The target is an ester cyclase from Streptomyces, and the binder is a 91-residue minibinder.

Target sequence: MRDSRQRNDSDLRKHREELVLRHTAAVMSSAGRGPGGVCRVVPFDEQPLVGDDAVRRHFEAMLAAFPDLEHEVLAIHHTADVVILESRINGTQAADWQDIPNRGKRMELPVAVLSQFDGEFLVDGTLYYDRVVAARQLV

Starting binder sequence: GIDADRVKNILRMTGDDDAERAADFLAEKYGPIPVDVSGLTYDELLAEAAELERRIGSPEGDRMTDDELHATALRYLALRAAAYEIREAAQ

This is the structural model for those sequences.
């Protein structure tokens, strides 16, 4: 019984990891194409962006300003029903973004993605970053 | 009662290849409801699934009772699962 429960928990964690990585990659590379895995973006010093359309527009604007945008996974943590992704969004500015003038600077922005699960099914996703950190890097 | 926001998110975030498992999950969690889509063609499956998706995402969906949402969600997933099976069989 203990071994069976341990194996079931391990299999569930692997499944959840695959989903989180797939959805996060889709959000950051497709500009709103494919299934959404991030329903909310919290840039801390700005109003939260809530809903599929707002999140899609946010990443579309980021991709337009940083054409080489990429998502670098640093660590994955599991709780009972939340998967926490520590990652970095990297890119080189090629256009004005969020009222930050284009100076051609590199951004390496730490982010956290909290993905809520109900069993094996993703039911919510929130991406956090500190916009002040981004702005300071792009001066 | 059911967690309507979570149900709607499962419907939105689940791919066609997982629709049958999502239906099984919701049926286990909130109670089975018999769904029969065997008489529908591929085009009919897609059309009805699109209509149910529209209703769920509209103000009408916000006014659904828990029972109505649960029944609608199970039918929606069954339609998607059946359409997926037809599509995969044709490849």
């Amino acid at each position: 019984m203990r071994d069976s429960r341990q194996r079931n928990d391990s299999d569930l964690r692997k499944h959840r990891e695959e989903l989180v990585l797939r959805h996060t990659a889709a959000v950051m590379s497709s500009a709103g194409r494919g299934p959404g895995g991030v329903c909310r973006v919290v840039p801390f010093d700005e109003q939260p962006l809530v809903g599929d359309d707002a999140v899609r527009r946010h990443f579309e604007a980021m991709l337009a300003a940083f054409p080489d945008l990429e998502h670098e996974v640093l660590a994955i943590h599991h709780t009972a029903d939340v998967v926490i992704l520590e990652s970095r969004i990297n890119g080189t500015q090629a256009a004005d973004w969020q009222d930050i003038p284009n100076r051609g600077k590199r951004m390496e922005l730490p982010v956290a993605v909290l993905s809520q699960f109900d069993g094996e099914f993703l039911v919510d996703g929130t991406l956090y970053y500190d916009r002040v950190v981004a702005a300071r890097q792009l001066v | 009662g059911i967690d309507a926001d979570r149900v709607k998110n499962i419907l939105r975030m689940t791919g066609d290849d997982d629709a049958e498992r999502a239906a099984d999950f919701l049926a286990e969690k909130y109670g089975p409801i018999p769904v029969d889509v065997s008489g529908l063609t591929y085009d009919e499956l897609l059309a009805e699934a699109a209509e149910l998706e529209r209703r769920i995402g509209s103000p009408e969906g916000d006014r659904m009772t828990d029972d109505e949402l649960h029944a609608t969600a199970l039918r929606y997933l069954a339609l998607r699962a059946a359409a997926y099976e037809i599509r995969e069989a044709a490849q």

The site centred on target strand residues, where hydrophobic F121, L122 and V123 lay beside acidic D118, with helices and loops nearby. In the starting design, the binder's first helix lay against F121 to V123 and reached target D52, while its second helix met D118, E120 and F121. All structures and binding effects described here were predicted by computation, and none was measured in a laboratory. Each design was compared with the reference, the highest-ranked binder up to that point, and its mutations were carried forward only if it became the new reference.

## Design 1: F to Y at position 25

Binder F25, on the second helix, rested against target D118 and F121. With tyrosine in its place, computed binding was essentially unchanged, so F25 stayed. Y25 kept both contacts and added hydrogen bonds to the side chain and backbone of D118. These may only have repaid the cost of taking the polar groups out of water.

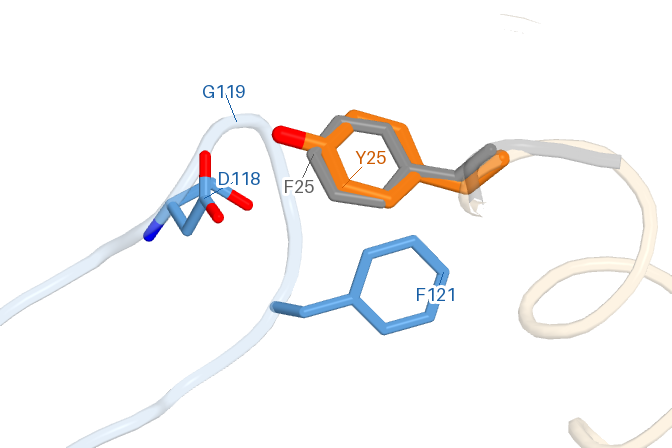
F to Y at position 25, with the old side chain in gray, the new one in orange and target D118, G119 and F121 in blue. In every panel, a dashed line is a polar contact in that particular model; some don't hold up in repeat predictions, and the text doesn't count them.

## Design 2: R to I at position 21, F to T at position 25

On the second helix, binder R21 formed a salt bridge with target E120, and F25 lay against D118 and F121. The double mutant ranked far lower. It could not be placed reliably on the target. Losing either the charge pair or the ring could have contributed, and this design did not separate the two.

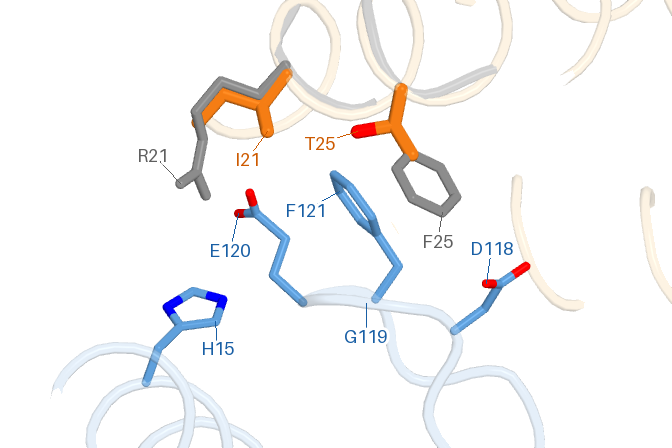
R to I at position 21 and F to T at position 25, laid onto the reference pose near target H15, D118, E120 and F121.

## Design 3: F to A at position 25

Alanine replaced the binder ring that touched target D118 and F121. Computed binding went down sharply. No dependable bound structure emerged, but a methyl group probably could not cover F121 as an aromatic ring did.

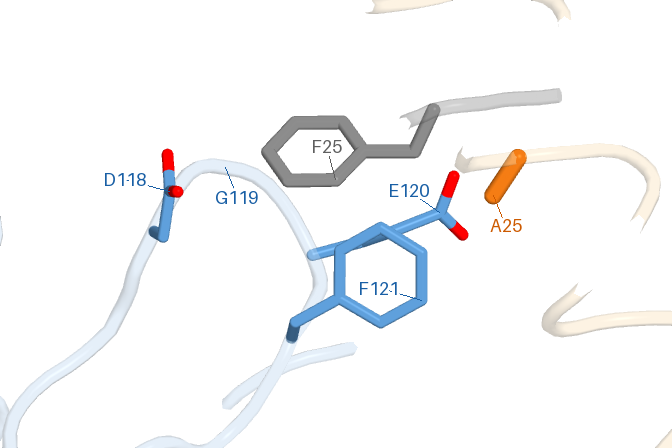
F to A at position 25, with target D118, E120 and F121.

## Design 4: A to D at position 22

Binder A22, on the second helix, sat against target F121. The aspartate version ranked far below the reference, and its position on the target was uncertain. A larger, charged side chain was probably hard to bury against that ring, especially near acidic target E120.

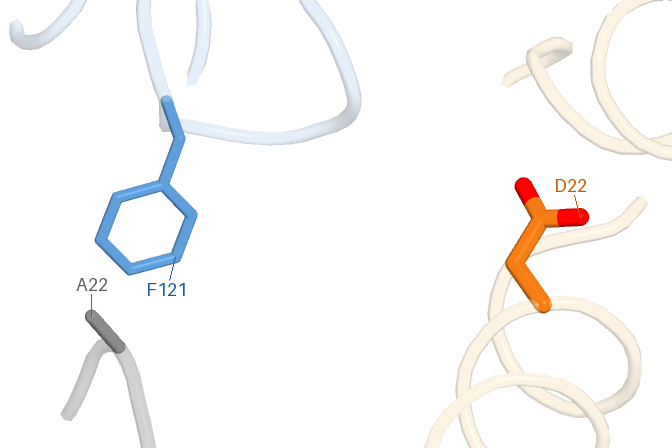
A to D at position 22, laid onto the reference pose beside target F121.

## Design 5: R to M at position 6

Binder R6, on the first helix, leaned on target V123. Computed binding went down with methionine, and the model settled on no clear binding mode. Methionine can pack against valine, so the loss may reflect the removal of a polar, positive tip near target D118.

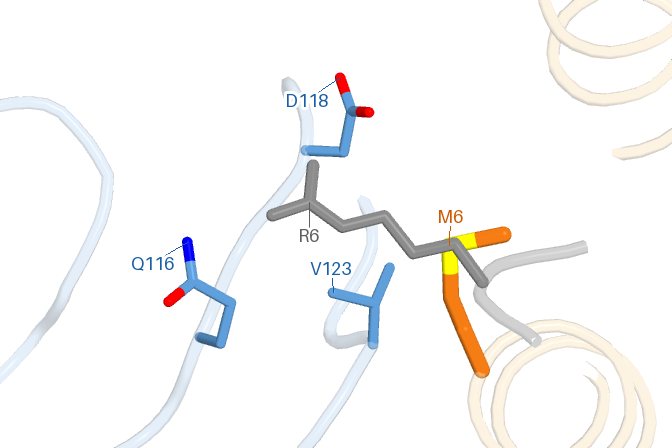
R to M at position 6, with target Q116, D118 and V123.

## Design 6: I to Y at position 10

From the first helix, binder I10 touched target F121 and V123. Tyrosine here ranked lower. Its contacts could not be assigned with confidence, but a bulky ring with a hydroxyl may have been too much for this hydrophobic space.

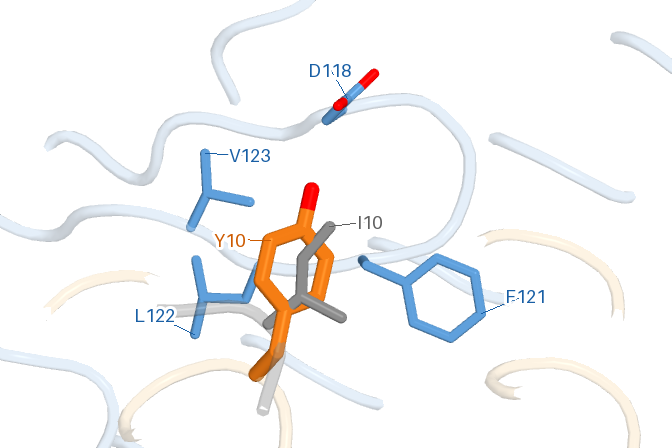
I to Y at position 10, with target D118, F121, L122 and V123.

## Design 7: F to D at position 25

Aspartate took the place of binder F25, which contacted target D118 and F121. The result was a large drop in computed binding, with no trustworthy model of the complex. The mutation removed the aromatic surface and probably also set a negative charge against D118.

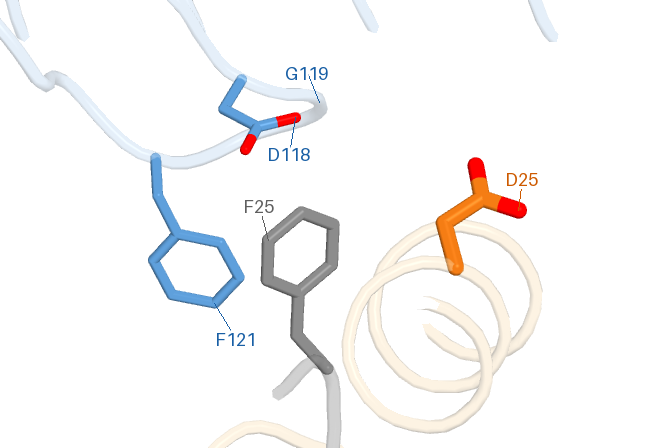
F to D at position 25, laid onto the reference pose near target D118, G119 and F121.

## Design 8: K to S at position 29

Binder K29, on the second helix, made a salt bridge with target D118. With serine, the design ranked much lower and had no well-defined placement. Serine is short and neutral, so the loss of the charge pair was the likely cause.

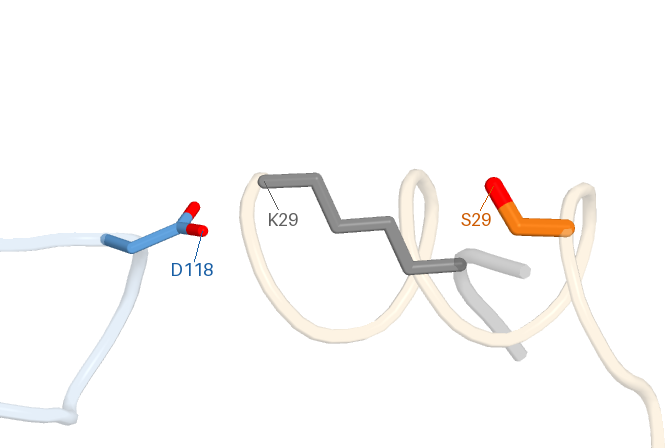
K to S at position 29, laid onto the reference pose beside target D118.

## Design 9: R to Y at position 6

Tyrosine replaced binder R6, whose contact was with target V123. Computed binding went up, and this design became the reference. Y6 still touched V123, and it also lay against target D118 and hydrogen-bonded to it. A ring with a polar tip seemed to suit this border between hydrophobic and acidic surface.

Contacts appeared elsewhere too. Binder R12 hydrogen-bonded to the backbone of target G36, the backbone of binder M13 bonded to target H23, and binder D17 formed a salt bridge with target R22. Part of the gain may therefore have come from better seating of the whole binder.

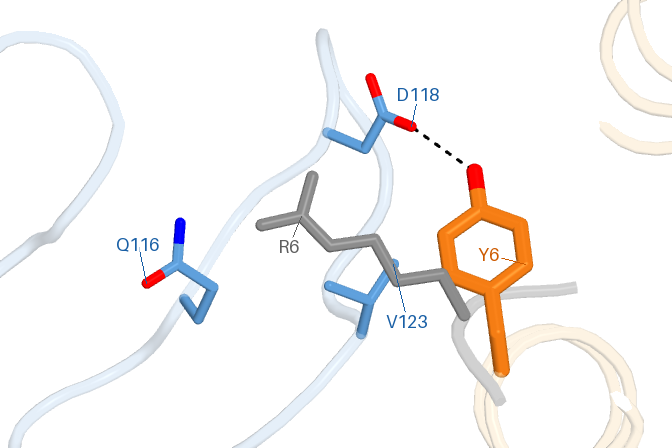
R to Y at position 6, with target Q116, D118 and V123.

## Design 10: M to H at position 13

Binder M13, on the first helix, nestled among target H23, G37, C39, L122, V123 and D124, with its backbone bonded to H23. Histidine ranked far lower. H13 touched H23, G37 and L122 and hydrogen-bonded to the G37 backbone, but lost the other contacts, while binder R12 lost its bond to target G36. A rigid, polar ring probably could not follow the pocket as flexible methionine did.

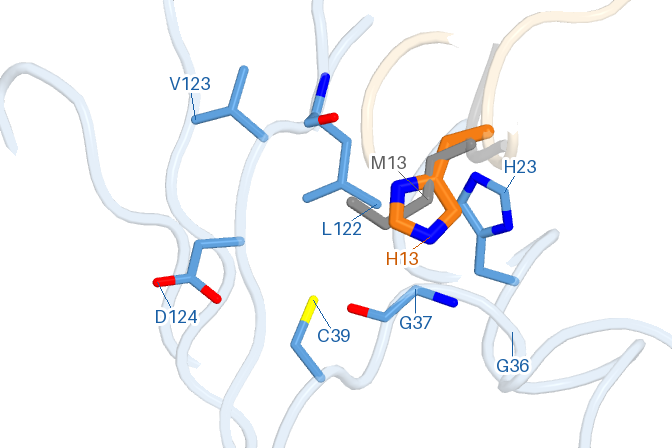
M to H at position 13, with target H23, G37, C39, L122, V123 and D124.

## Design 11: K to N at position 29

Binder K29, still paired with target D118, was changed to asparagine. Computed binding fell steeply, and the bound arrangement was left unresolved. As with serine, a shorter neutral side chain apparently could not stand in for a long, positive one.

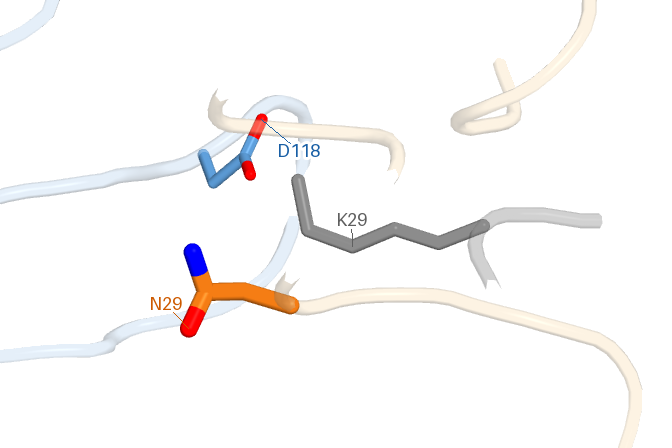
K to N at position 29, laid onto the reference pose beside target D118.

## Design 12: G to P at position 15

Binder G15 lay in the loop between the first two helices and had no lasting contact with the target. The proline design ranked higher and became the reference, now carrying Y6 and P15. P15 rested on L19 and R22 of a target helix. Besides adding nonpolar contact, proline restricts the backbone and may have held the loop in a suitable shape.

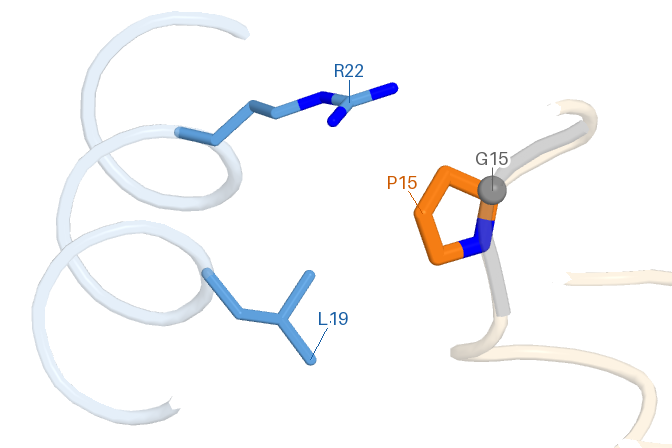
G to P at position 15, with target L19 and R22.

## Design 13: Y to P at position 6

Binder Y6 hydrogen-bonded to target D118 and lay against both D118 and V123. Proline sent computed binding far down. P6 touched only V123, and binder R12 lost contact with target P35. A new salt bridge from binder E53 to target R33 did not make up the difference. Proline gave up the D118 contacts and, lacking a backbone NH, may also have disturbed the first helix.

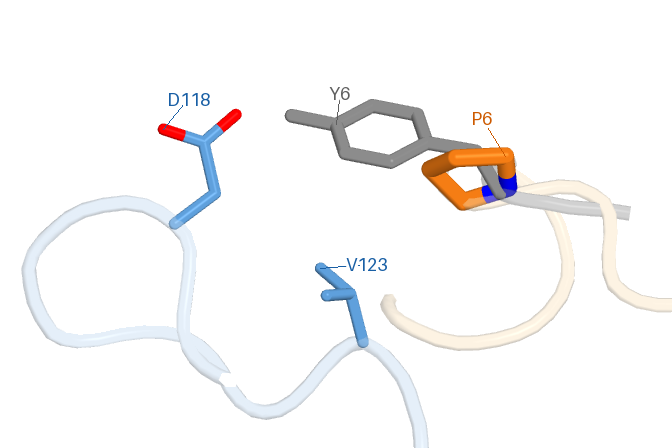
Y to P at position 6, with target D118 and V123.

## Design 14: I to A at position 10

Binder I10, in contact with target F121 and V123, became alanine. This design ranked far lower and could not be positioned with any certainty. Alanine probably left a gap over the hydrophobic patch. Together with the tyrosine result, this suggested a need for a medium-sized nonpolar side chain.

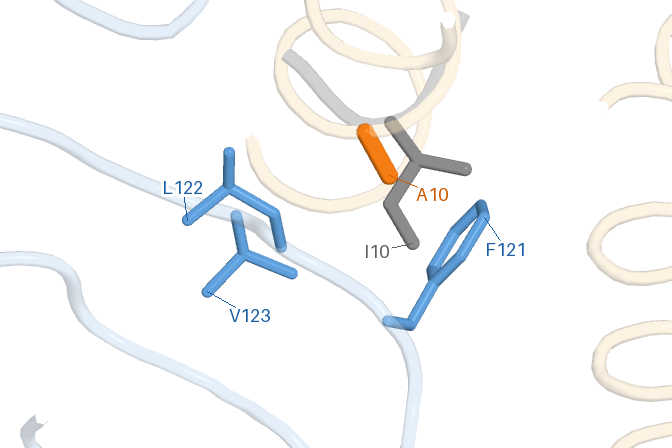
I to A at position 10, with target F121, L122 and V123.

## Design 15: P to E at position 15

Glutamate replaced the binder's loop proline, which rested on target L19 and R22. Computed binding went down by a wide margin. E15 touched R22 without forming a salt bridge and no longer met L19, and binder I10 lost contact with target F121. Proline's nonpolar surface and rigidity seemed to matter more here than a charge opposite to that of R22.

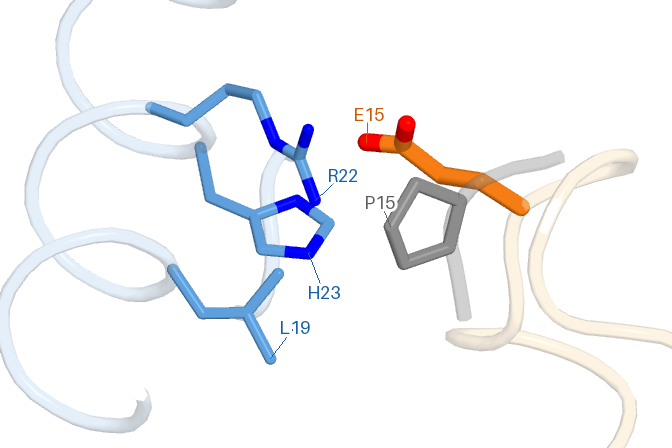
P to E at position 15, with target L19, R22 and H23.

## Design 16: M to Y at position 13

In this reference, binder M13 touched target G37, C39, L122, V123 and D124, and its backbone bonded to H23. The tyrosine design ranked lower. Y13 kept the backbone bond and the contacts with G37 and L122 but lost C39, V123 and D124, and binder R12 came away from target P35. Like histidine, it appeared to be the wrong shape to fill the pocket.

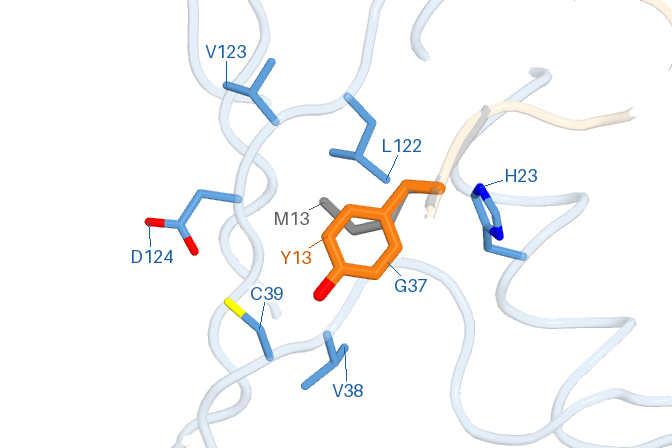
M to Y at position 13, with target H23, G37, C39, L122, V123 and D124.

## Design 17: I to L at position 10, D to E at position 17

Binder I10 touched target F121 and V123, while D17, on the second helix, formed a salt bridge with target R22. With both mutations, computed binding went up, and the pair entered the reference. L10 and E17 kept the same partners, so the contacts did not explain the gain. Leucine's different branching or glutamate's longer reach may have improved the fit, but neither mutation was tested alone.

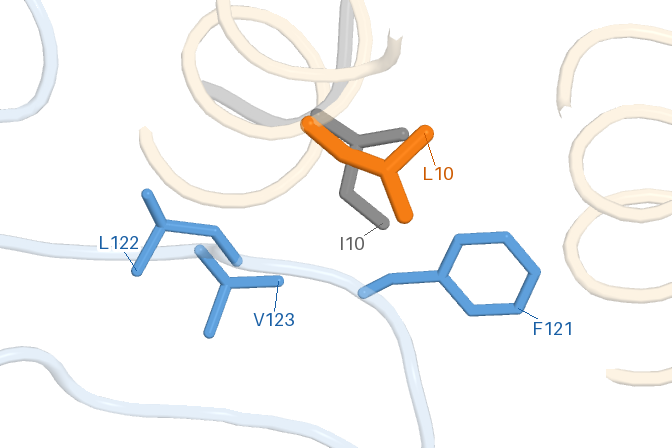
I to L at position 10, with target F121, L122 and V123.

## Design 18: A to S at position 22, K to R at position 29

Binder A22 sat against target F121, and K29 paired with target D118. The design with both mutations ranked far lower. R29 kept the salt bridge, but S22 only grazed F121. Binder M13 lost its packing against target H23, binder R12 gained contact with target C39, and binder D18 no longer lay near the like charge of target E120. A polar hydroxyl beside F121 was a plausible cause of the drop, although the bulkier arginine could also have shifted the interface.

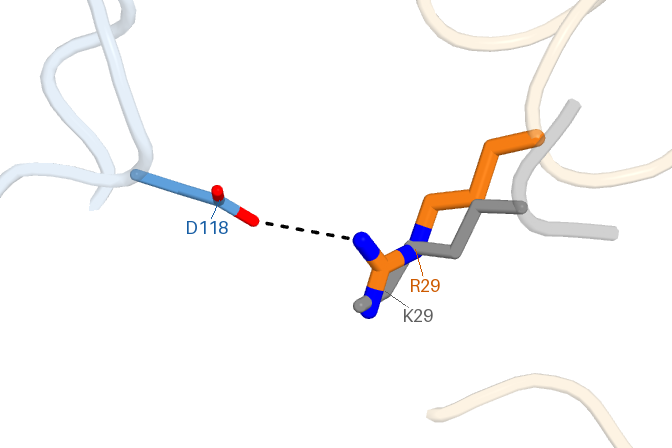
K to R at position 29, with target D118.

## The final design

Design 17 was the best overall and ranked far higher than the start, with a confidently predicted interface. It carried R to Y at position 6, I to L at position 10, G to P at position 15 and D to E at position 17.

Final binder sequence: GIDADYVKNLLRMTPDEDAERAADFLAEKYGPIPVDVSGLTYDELLAEAAELERRIGSPEGDRMTDDELHATALRYLALRAAAYEIREAAQ

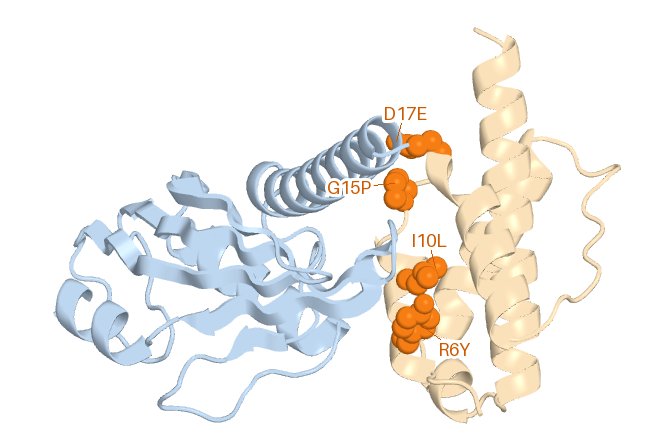
The final complex, with the target in pale blue, the binder in pale orange and the side chains that differ from the start as orange spheres.

## What this target wants from a binder

The predictions favored close nonpolar packing over target F121, L122 and V123. On the binder, that meant leucine or isoleucine at position 10, flexible methionine at 13, small alanine at 22, and phenylalanine or tyrosine at 25. Proline at loop position 15 extended the packing to target L19 and R22.

Around this core, they favored polar partners for the target's charges. Target D118 was best served by tyrosine at binder position 6 and lysine at 29. The final design also paired binder R12 with target D52, E17 with target R22 and R21 with target E120, and binder N9 hydrogen-bonded to the backbone of target V123, although no design isolated these contributions.

The predictions disfavored alanine or tyrosine at binder position 10, rings at 13, aspartate and possibly serine at 22, loss of the ring at 25, and short neutral residues at 29. Methionine or proline at 6 and glutamate at 15 also lowered computed binding, and a new hydrogen bond or salt bridge did not rescue designs that had lost packing.